User: The target is an alpha/beta hydrolase from Hymenobacter.

Target sequence: MPDQHTTMVVASNDWGNMSYSLYQARVLATAGYRVLLFDYRGFGHSAAFAINPNQLYYPEFATDLGTALAEARRQSPRQRVGIIGFSMGTILGAKVAATTRCDFLITDSYLADPQALVAYYQRVRPERPLTLPADAATYTSVAPRVSCPWLFIAGTEDKAASPTDSLTTAHAARKGQRREVLVVPCGHLGDMEKLTEK

Starting nanobody, numbered sequentially: QVQLQESGGGLVQAGGSLRLSCAASGRTSEIDSMGWFRQAPGTEREFVAAIAGFFGFAYYADSVKGRFTISIDKAKNTVYLQMNSLKPEDTAVYYCAAVELLETPSIKYYWGQGTQVTVSS

Backbone model:
Amino acid sequence: MPDQHTTMVVASNDWGNMSYSLYQARVLATAGYRVLLFDYRGFGHSAAFAINPNQLYYPEFATDLGTALAEARRQSPRQRVGIIGFSMGTILGAKVAATTRCDFLITDSYLADPQALVAYYQRVRPERPLTLPADAATYTSVAPRVSCPWLFIAGTEDKAASPTDSLTTAHAARKGQRREVLVVPCGHLGDMEKLTEK
Amino acid sequence: QVQLQESGGGLVQAGGSLRLSCAASGRTSEIDSMGWFRQAPGTEREFVAAIAGFFGFAYYADSVKGRFTISIDKAKNTVYLQMNSLKPEDTAVYYCAAVELLETPSIKYYWGQGTQVTVSS
Repeated sequence: MPDQHTTMVVASNDWGNMSYSLYQARVLATAGYRVLLFDYRGFGHSAAFAINPNQLYYPEFATDLGTALAEARRQSPRQRVGIIGFSMGTILGAKVAATTRCDFLITDSYLADPQALVAYYQRVRPERPLTLPADAATYTSVAPRVSCPWLFIAGTEDKAASPTDSLTTAHAARKGQRREVLVVPCGHLGDMEKLTEK
Repeated sequence: QVQLQESGGGLVQAGGSLRLSCAASGRTSEIDSMGWFRQAPGTEREFVAAIAGFFGFAYYADSVKGRFTISIDKAKNTVYLQMNSLKPEDTAVYYCAAVELLETPSIKYYWGQGTQVTVSS
């Protein structure tokens, strides 16, 4: 059925590791989804942009994701078009879904609190401190504004993106906001090998 | 509080099929994804399958993938487990579980009382 065709724009956590993004795309395509991949600025064939590898994300990456989402909608005007974000990409996906038409948001290893992630990495790898852009200070206002259907995939063993971030954010849904959590027994981003299309 | 009530267990020969049901009642707005765990004698309770009903995403333990299918009827708050090609090692008490939507630092479940599945060789 044409109304069952779904396009997912992938908000990757990948800083130049194309193999991981292609693996995620293959899993989703095998499950029957149309998948759109793109490179954030400063990566691949996209525009040049200075990247500090210790900075978690750049606000410019959300702009790039929003552009990719708009293009996917232009190419598939009669399909559902949404975002699937992984780890860092969940921050970008939520930011875009909060400000732009997005038919659904799926977050795998959702990060509700970037400051908590900085603290975690300070503890487990202090030789490479993680930094945040200034706009992270207002990130807590993002989730309340995401009103499209939102699926959280949360691993019980995830030490970097606590599964309670997903559960708490889903519980905070306001009237008219549909949020679901799929809890799986895996670590950070570990669920992709075990997803099964229903 | 939420009540989970399983049914559909029983005795079946190897290679056979069973369909488990679990109906959730009470304050069902306080739960999210539903699923199944199982526990064989002398073992720890292990995950079997879970489903996000609105999105239709399901997740399976490796030991049952391809043989078991989880589904949900959101209107009835009822989750099902279709178990095909059953093996003696599938013999266990099967527990329905629902994820609690509380403000806690850990994942907590509501549990059913369990239903026995026995697969004879």

Every structure and binding verdict here comes from prediction, not measurement.

Do A50→Y and F55→Y improve this binder's affinity?

Model: No, predicted affinity drops sharply, so the starting design remains the incumbent. In the binder's CDR2, A50 only grazes the target, while F55 rests against target P149, W150 and L151. The mutant cannot be placed reliably. Extra bulk at 50 or a hydroxyl in greasy surroundings at 55 could be responsible.

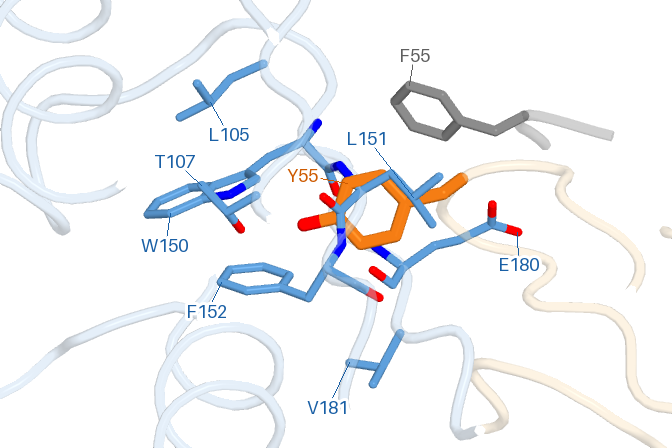
F55→Y overlaid on the earlier pose near target W150, L151 and E180, with the old side chain gray, the new orange and target residues blue. These views use one predicted model apiece and draw its polar contacts as dashes; the text counts only contacts that most of the models share.

User: Briefly: V99→K and binding?

Model: The change greatly impairs predicted binding. V99, in CDR3, lies against target V183, and the lysine mutant has no dependable pose. A charge probably suits that hydrophobic neighbor poorly.

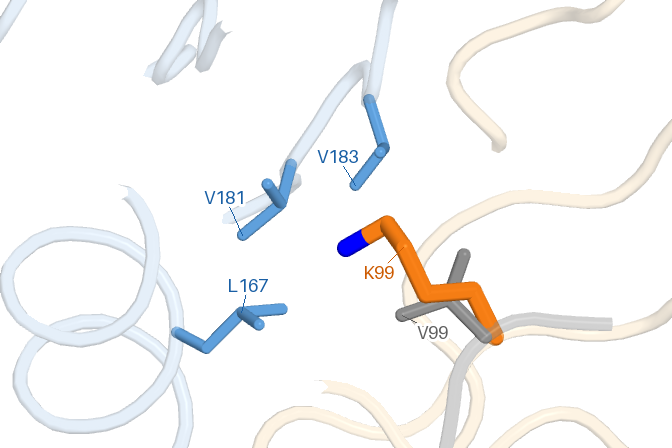
V99→K overlaid on the earlier pose, with target L167, V181 and V183.

User: Is the mutant with D32→S and F54→W a weaker or stronger partner?

Model: Much stronger, by prediction, and it becomes the incumbent. In CDR1, D32 merely brushes target E180 and V181, whereas serine nestles against V181 and hydrogen-bonds to its backbone. Removing an acid near E180 may also ease repulsion. In CDR2, W54 keeps phenylalanine's contacts with target P149, R178 and E180 while offering a broader ring. Either change could supply the gain.

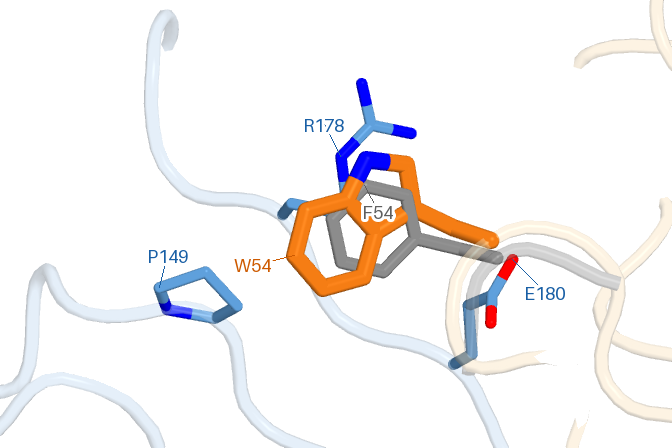
F54→W beside target P149, R178 and E180.

User: Say whether A52→L with L102→D raises binding.

Model: It doesn't; predicted binding falls steeply. In CDR2, L52 reaches beyond target E180 to L151 and L182, but binder F55 loses target P149, W150 and its backbone hydrogen bond to E180. Although the loop finds new contacts, leucine may be crowding it out of place. Position 102, in CDR3, stays marginal, though its new charge could also contribute.

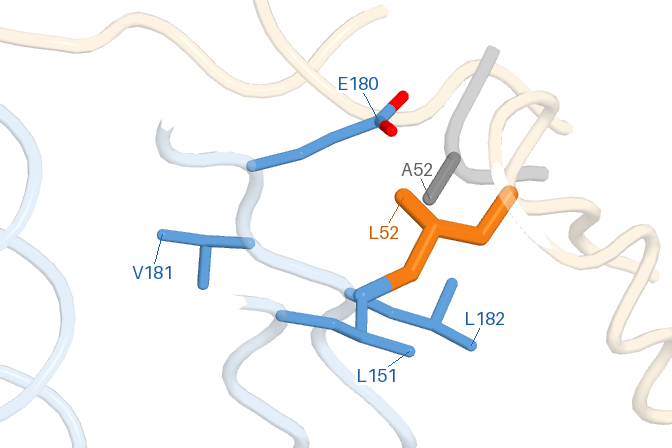
A52→L among target L151, E180, V181 and L182.

User: Does P105→A improve affinity?

Model: No, modelled affinity drops. This CDR3 proline hardly meets target T164, and alanine settles against L167 and T168. However, binder V99 loses target V183, and binder I107 loses target P163. Proline's rigidity may help position the rest of the loop.

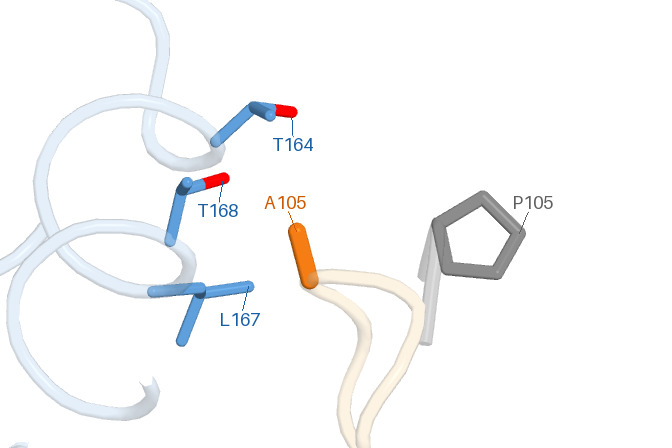
P105→A near target T164, L167 and T168, with the old binder overlaid on the new pose.

User: What do L102→M, E103→T, P105→H and I107→Y do to binding?

Model: Together, these CDR3 changes impair predicted binding. Y107 keeps target V183 but trades T156 and P163 for L167, and position 103 moves from target T168 to H171. M102 and H105 make only glancing contact. Binder V99 again loses target V183, consistent with a structural role for proline, though no single change can be blamed.

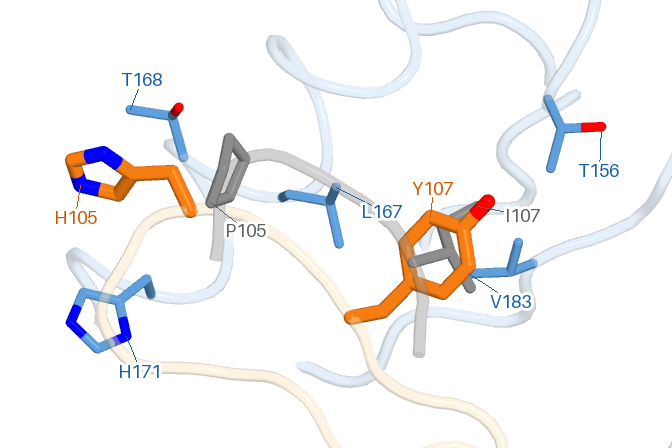
I107→Y and P105→H near target L167, T168 and V183, with the old binder overlaid on the new pose.

User: Is the mutant with A50→V and W54→A weaker or stronger?

Model: Far weaker, the prediction suggests. V50 gains contact with target L182, but A54 gives up target P149 and R178, keeping only the backbone hydrogen bond to E180. Binder Y59 also loses target P185. Aromatic rings stack well on proline and arginine, so the missing ring is a plausible cause, though valine may share the blame.

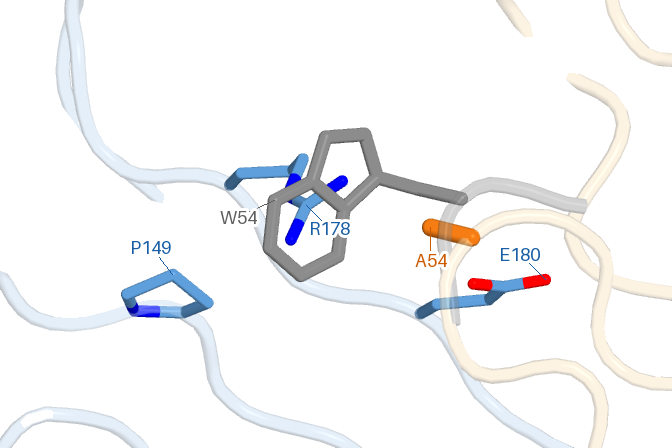
W54→A beside target P149, R178 and E180.

User: Say whether L102→T raises binding.

Model: It does in the prediction, and T102 joins the incumbent. Both side chains only skim target L167, T168 and H171, so the contacts don't explain the gain.

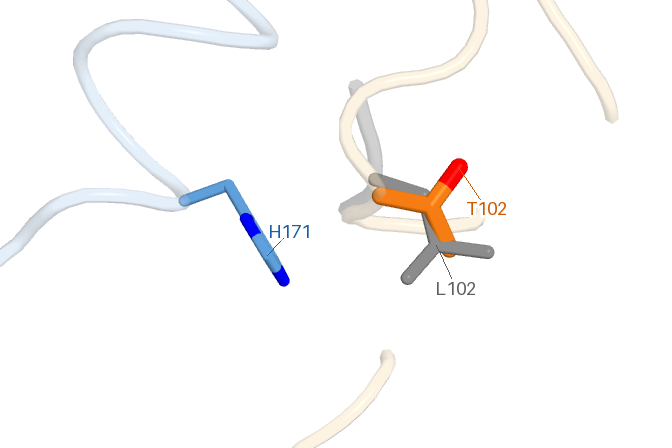
L102→T near target H171.

User: Do E30→G, G53→V, Y59→S and V99→Q improve affinity?

Model: Yes, computed affinity improves, and all four carry forward. Q99 stays against target V183 and adds a hydrogen bond to its backbone, a job suited to a neutral amide. In CDR2, V53 makes a backbone hydrogen bond to target E180, which the incumbent's glycine scarcely reaches, while S59 surrenders tyrosine's packing on target V184, P185, D191 and K194. Position 30, in CDR1, has no lasting contact either way. The new bonds may outweigh the losses, but individual effects are unresolved.

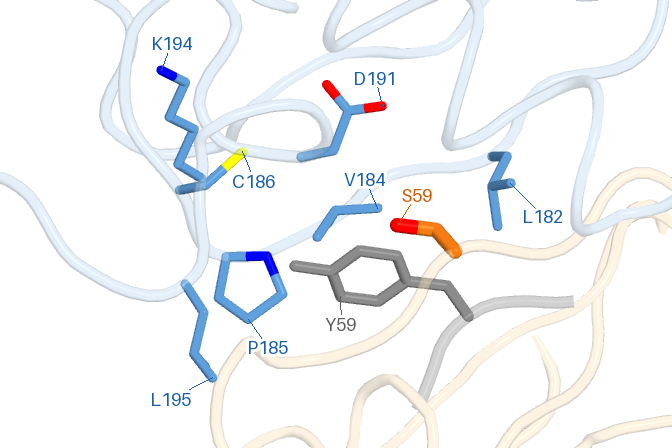
Y59→S near target V184, P185, D191 and K194.

User: Briefly: the effect of A50→T, F55→I, L101→F and E103→F?

Model: They severely impair predicted binding. In the incumbent, F55 now nests among target F104, I106, P149, W150 and L151. In CDR3, L101 lies against target L167, A170, H171 and V181, and binder E103 also engages H171. Binder A50 is peripheral. Reshaping two well-packed sites probably spoils the fit, but the mutant has no trustworthy pose to show how.

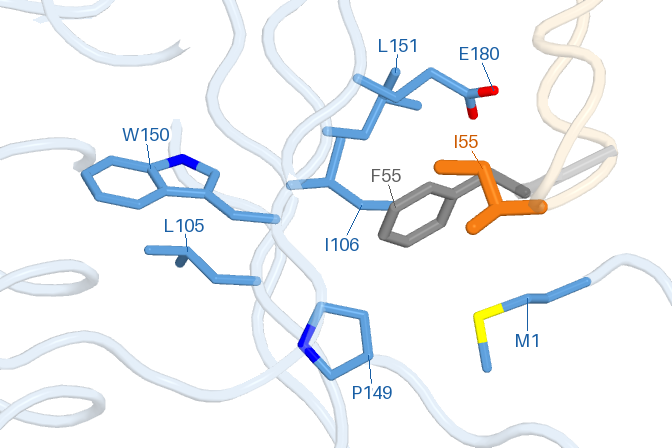
F55→I overlaid on the earlier pose, with target I106, P149, W150 and L151.

User: Is the L101→K mutant a weaker or stronger partner?

Model: Weaker, as modelled. Leucine's packing against the target helix and V181 disappears, and lysine only brushes target R179. The largely nonpolar patch seems to offer little to a charged tip.

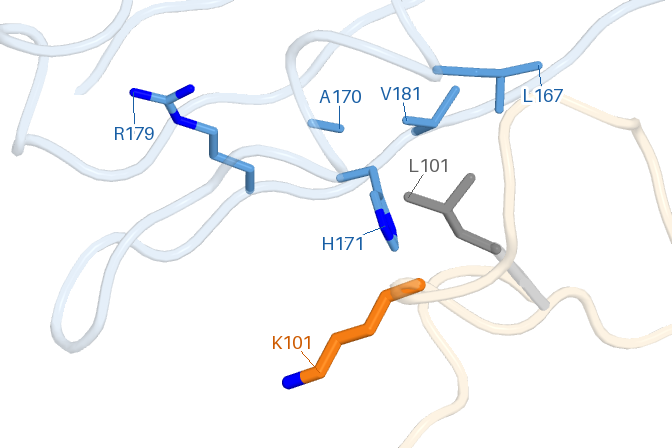
L101→K with target L167, A170, H171, R179 and V181.

User: Say whether G56→H raises binding.

Model: It doesn't; predicted binding is about flat, so glycine stays. This CDR2 residue lightly touches target M1, P2 and Y33, and histidine grazes only Y33. Binder E103 loses its backbone hydrogen bond to target H171 at little apparent cost.

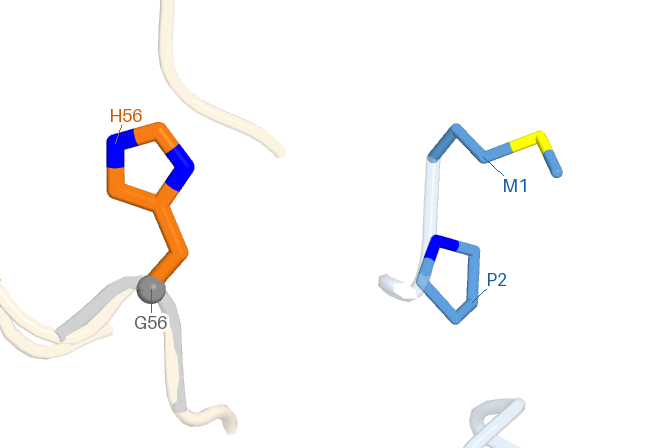
G56→H near target M1 and P2.

User: Do F55→L and S106→E improve affinity?

Model: No, expected affinity drops. L55 retains target F104, I106 and L151, but loses packing on P149, W150 and E180, plus a backbone hydrogen bond with M1. Position 106, in CDR3, hardly reaches target L167 either way. The likelier cause is that leucine fills the site less fully, though the added charge is not ruled out.

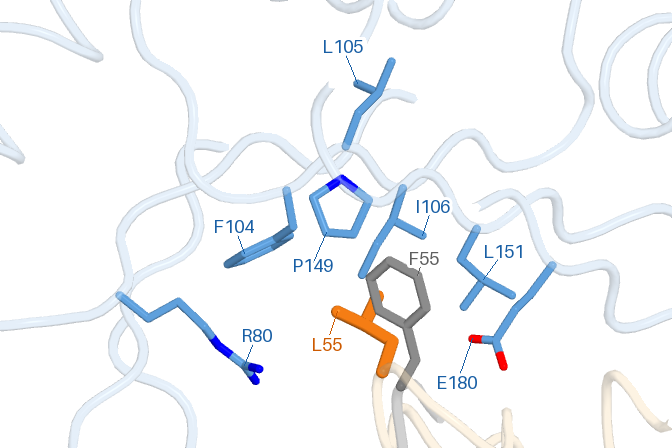
F55→L among target F104, I106, P149 and L151.

User: What about S32→Y, F55→W, F57→Y and I107→M?

Model: They greatly impair modelled binding, and the pose shifts. F57, in CDR2, sits among target M8, L28, Y33, I84, I106, L151 and I153. Tyrosine keeps just L151 and I153 and adds L182, perhaps because its hydroxyl is costly to bury. W55 loses target P149 and W150 despite its size, Y32 lacks serine's hydrogen bond to target V181, and M107 loses target V183. Any of these could matter.

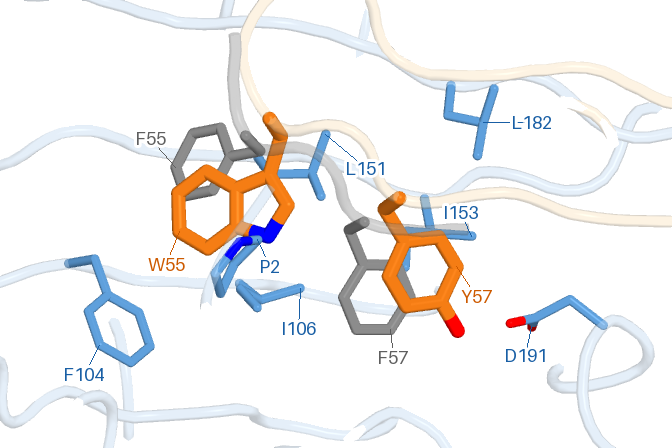
F55→W and F57→Y with target F104, I106, L151, I153 and L182.

User: Is the L101→R mutant weaker or stronger?

Model: Much weaker, by prediction. Arginine leaves leucine's patch to lie against target R179, and binder S32 loses its hydrogen bond to target V181. As with lysine, a positive side chain appears unable to replace the hydrophobic packing.

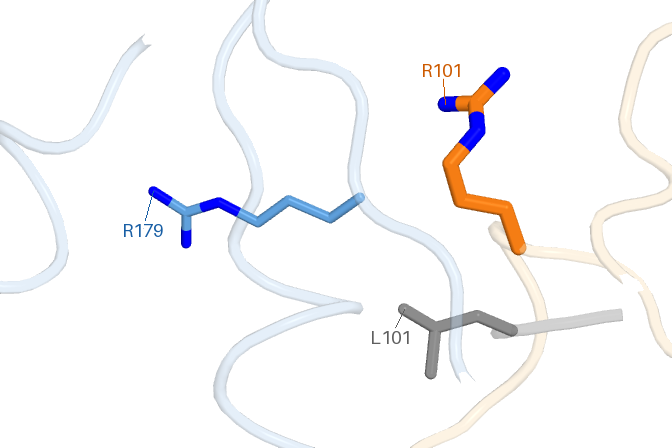
L101→R beside target R179, with the old binder overlaid on the new pose.

User: Which design comes out best overall?

Model: The incumbent carrying E30→G, D32→S, G53→V, F54→W, Y59→S, V99→Q and L102→T. It has a confidently modelled interface and is predicted to bind far better than the start.

Its sequence: QVQLQESGGGLVQAGGSLRLSCAASGRTSGISSMGWFRQAPGTEREFVAAIAVWFGFASYADSVKGRFTISIDKAKNTVYLQMNSLKPEDTAVYYCAAQELTETPSIKYYWGQGTQVTVSS

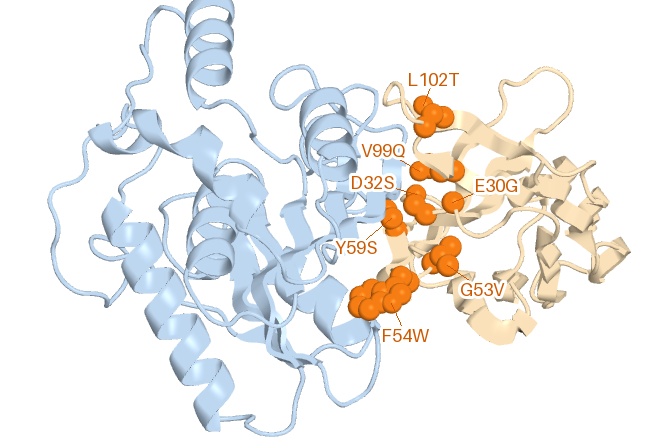
The final complex, with the target pale blue, the binder pale orange and side chains that differ from the start as orange spheres.

User: What does this target want from a binder?

Model: The predictions favor an aromatic CDR2, with W54 against target P149 and R178, and phenylalanines at binder 55 and 57 in the hydrophobic area around target I106 and L151. They also favor hydrogen bonds along the target strand from E180 to V183, made by the CDR2 backbone and the neutral polar S32 and Q99. Support for these choices comes from grouped changes.

Single changes give clearer evidence in CDR3, favoring leucine at 101 against the target helix, proline at 105 and threonine at 102. The predictions argue against positive charge at 99 or 101 and, less certainly, against enlarging 50 or 52, removing the ring at 54, or replacing F55 or F57.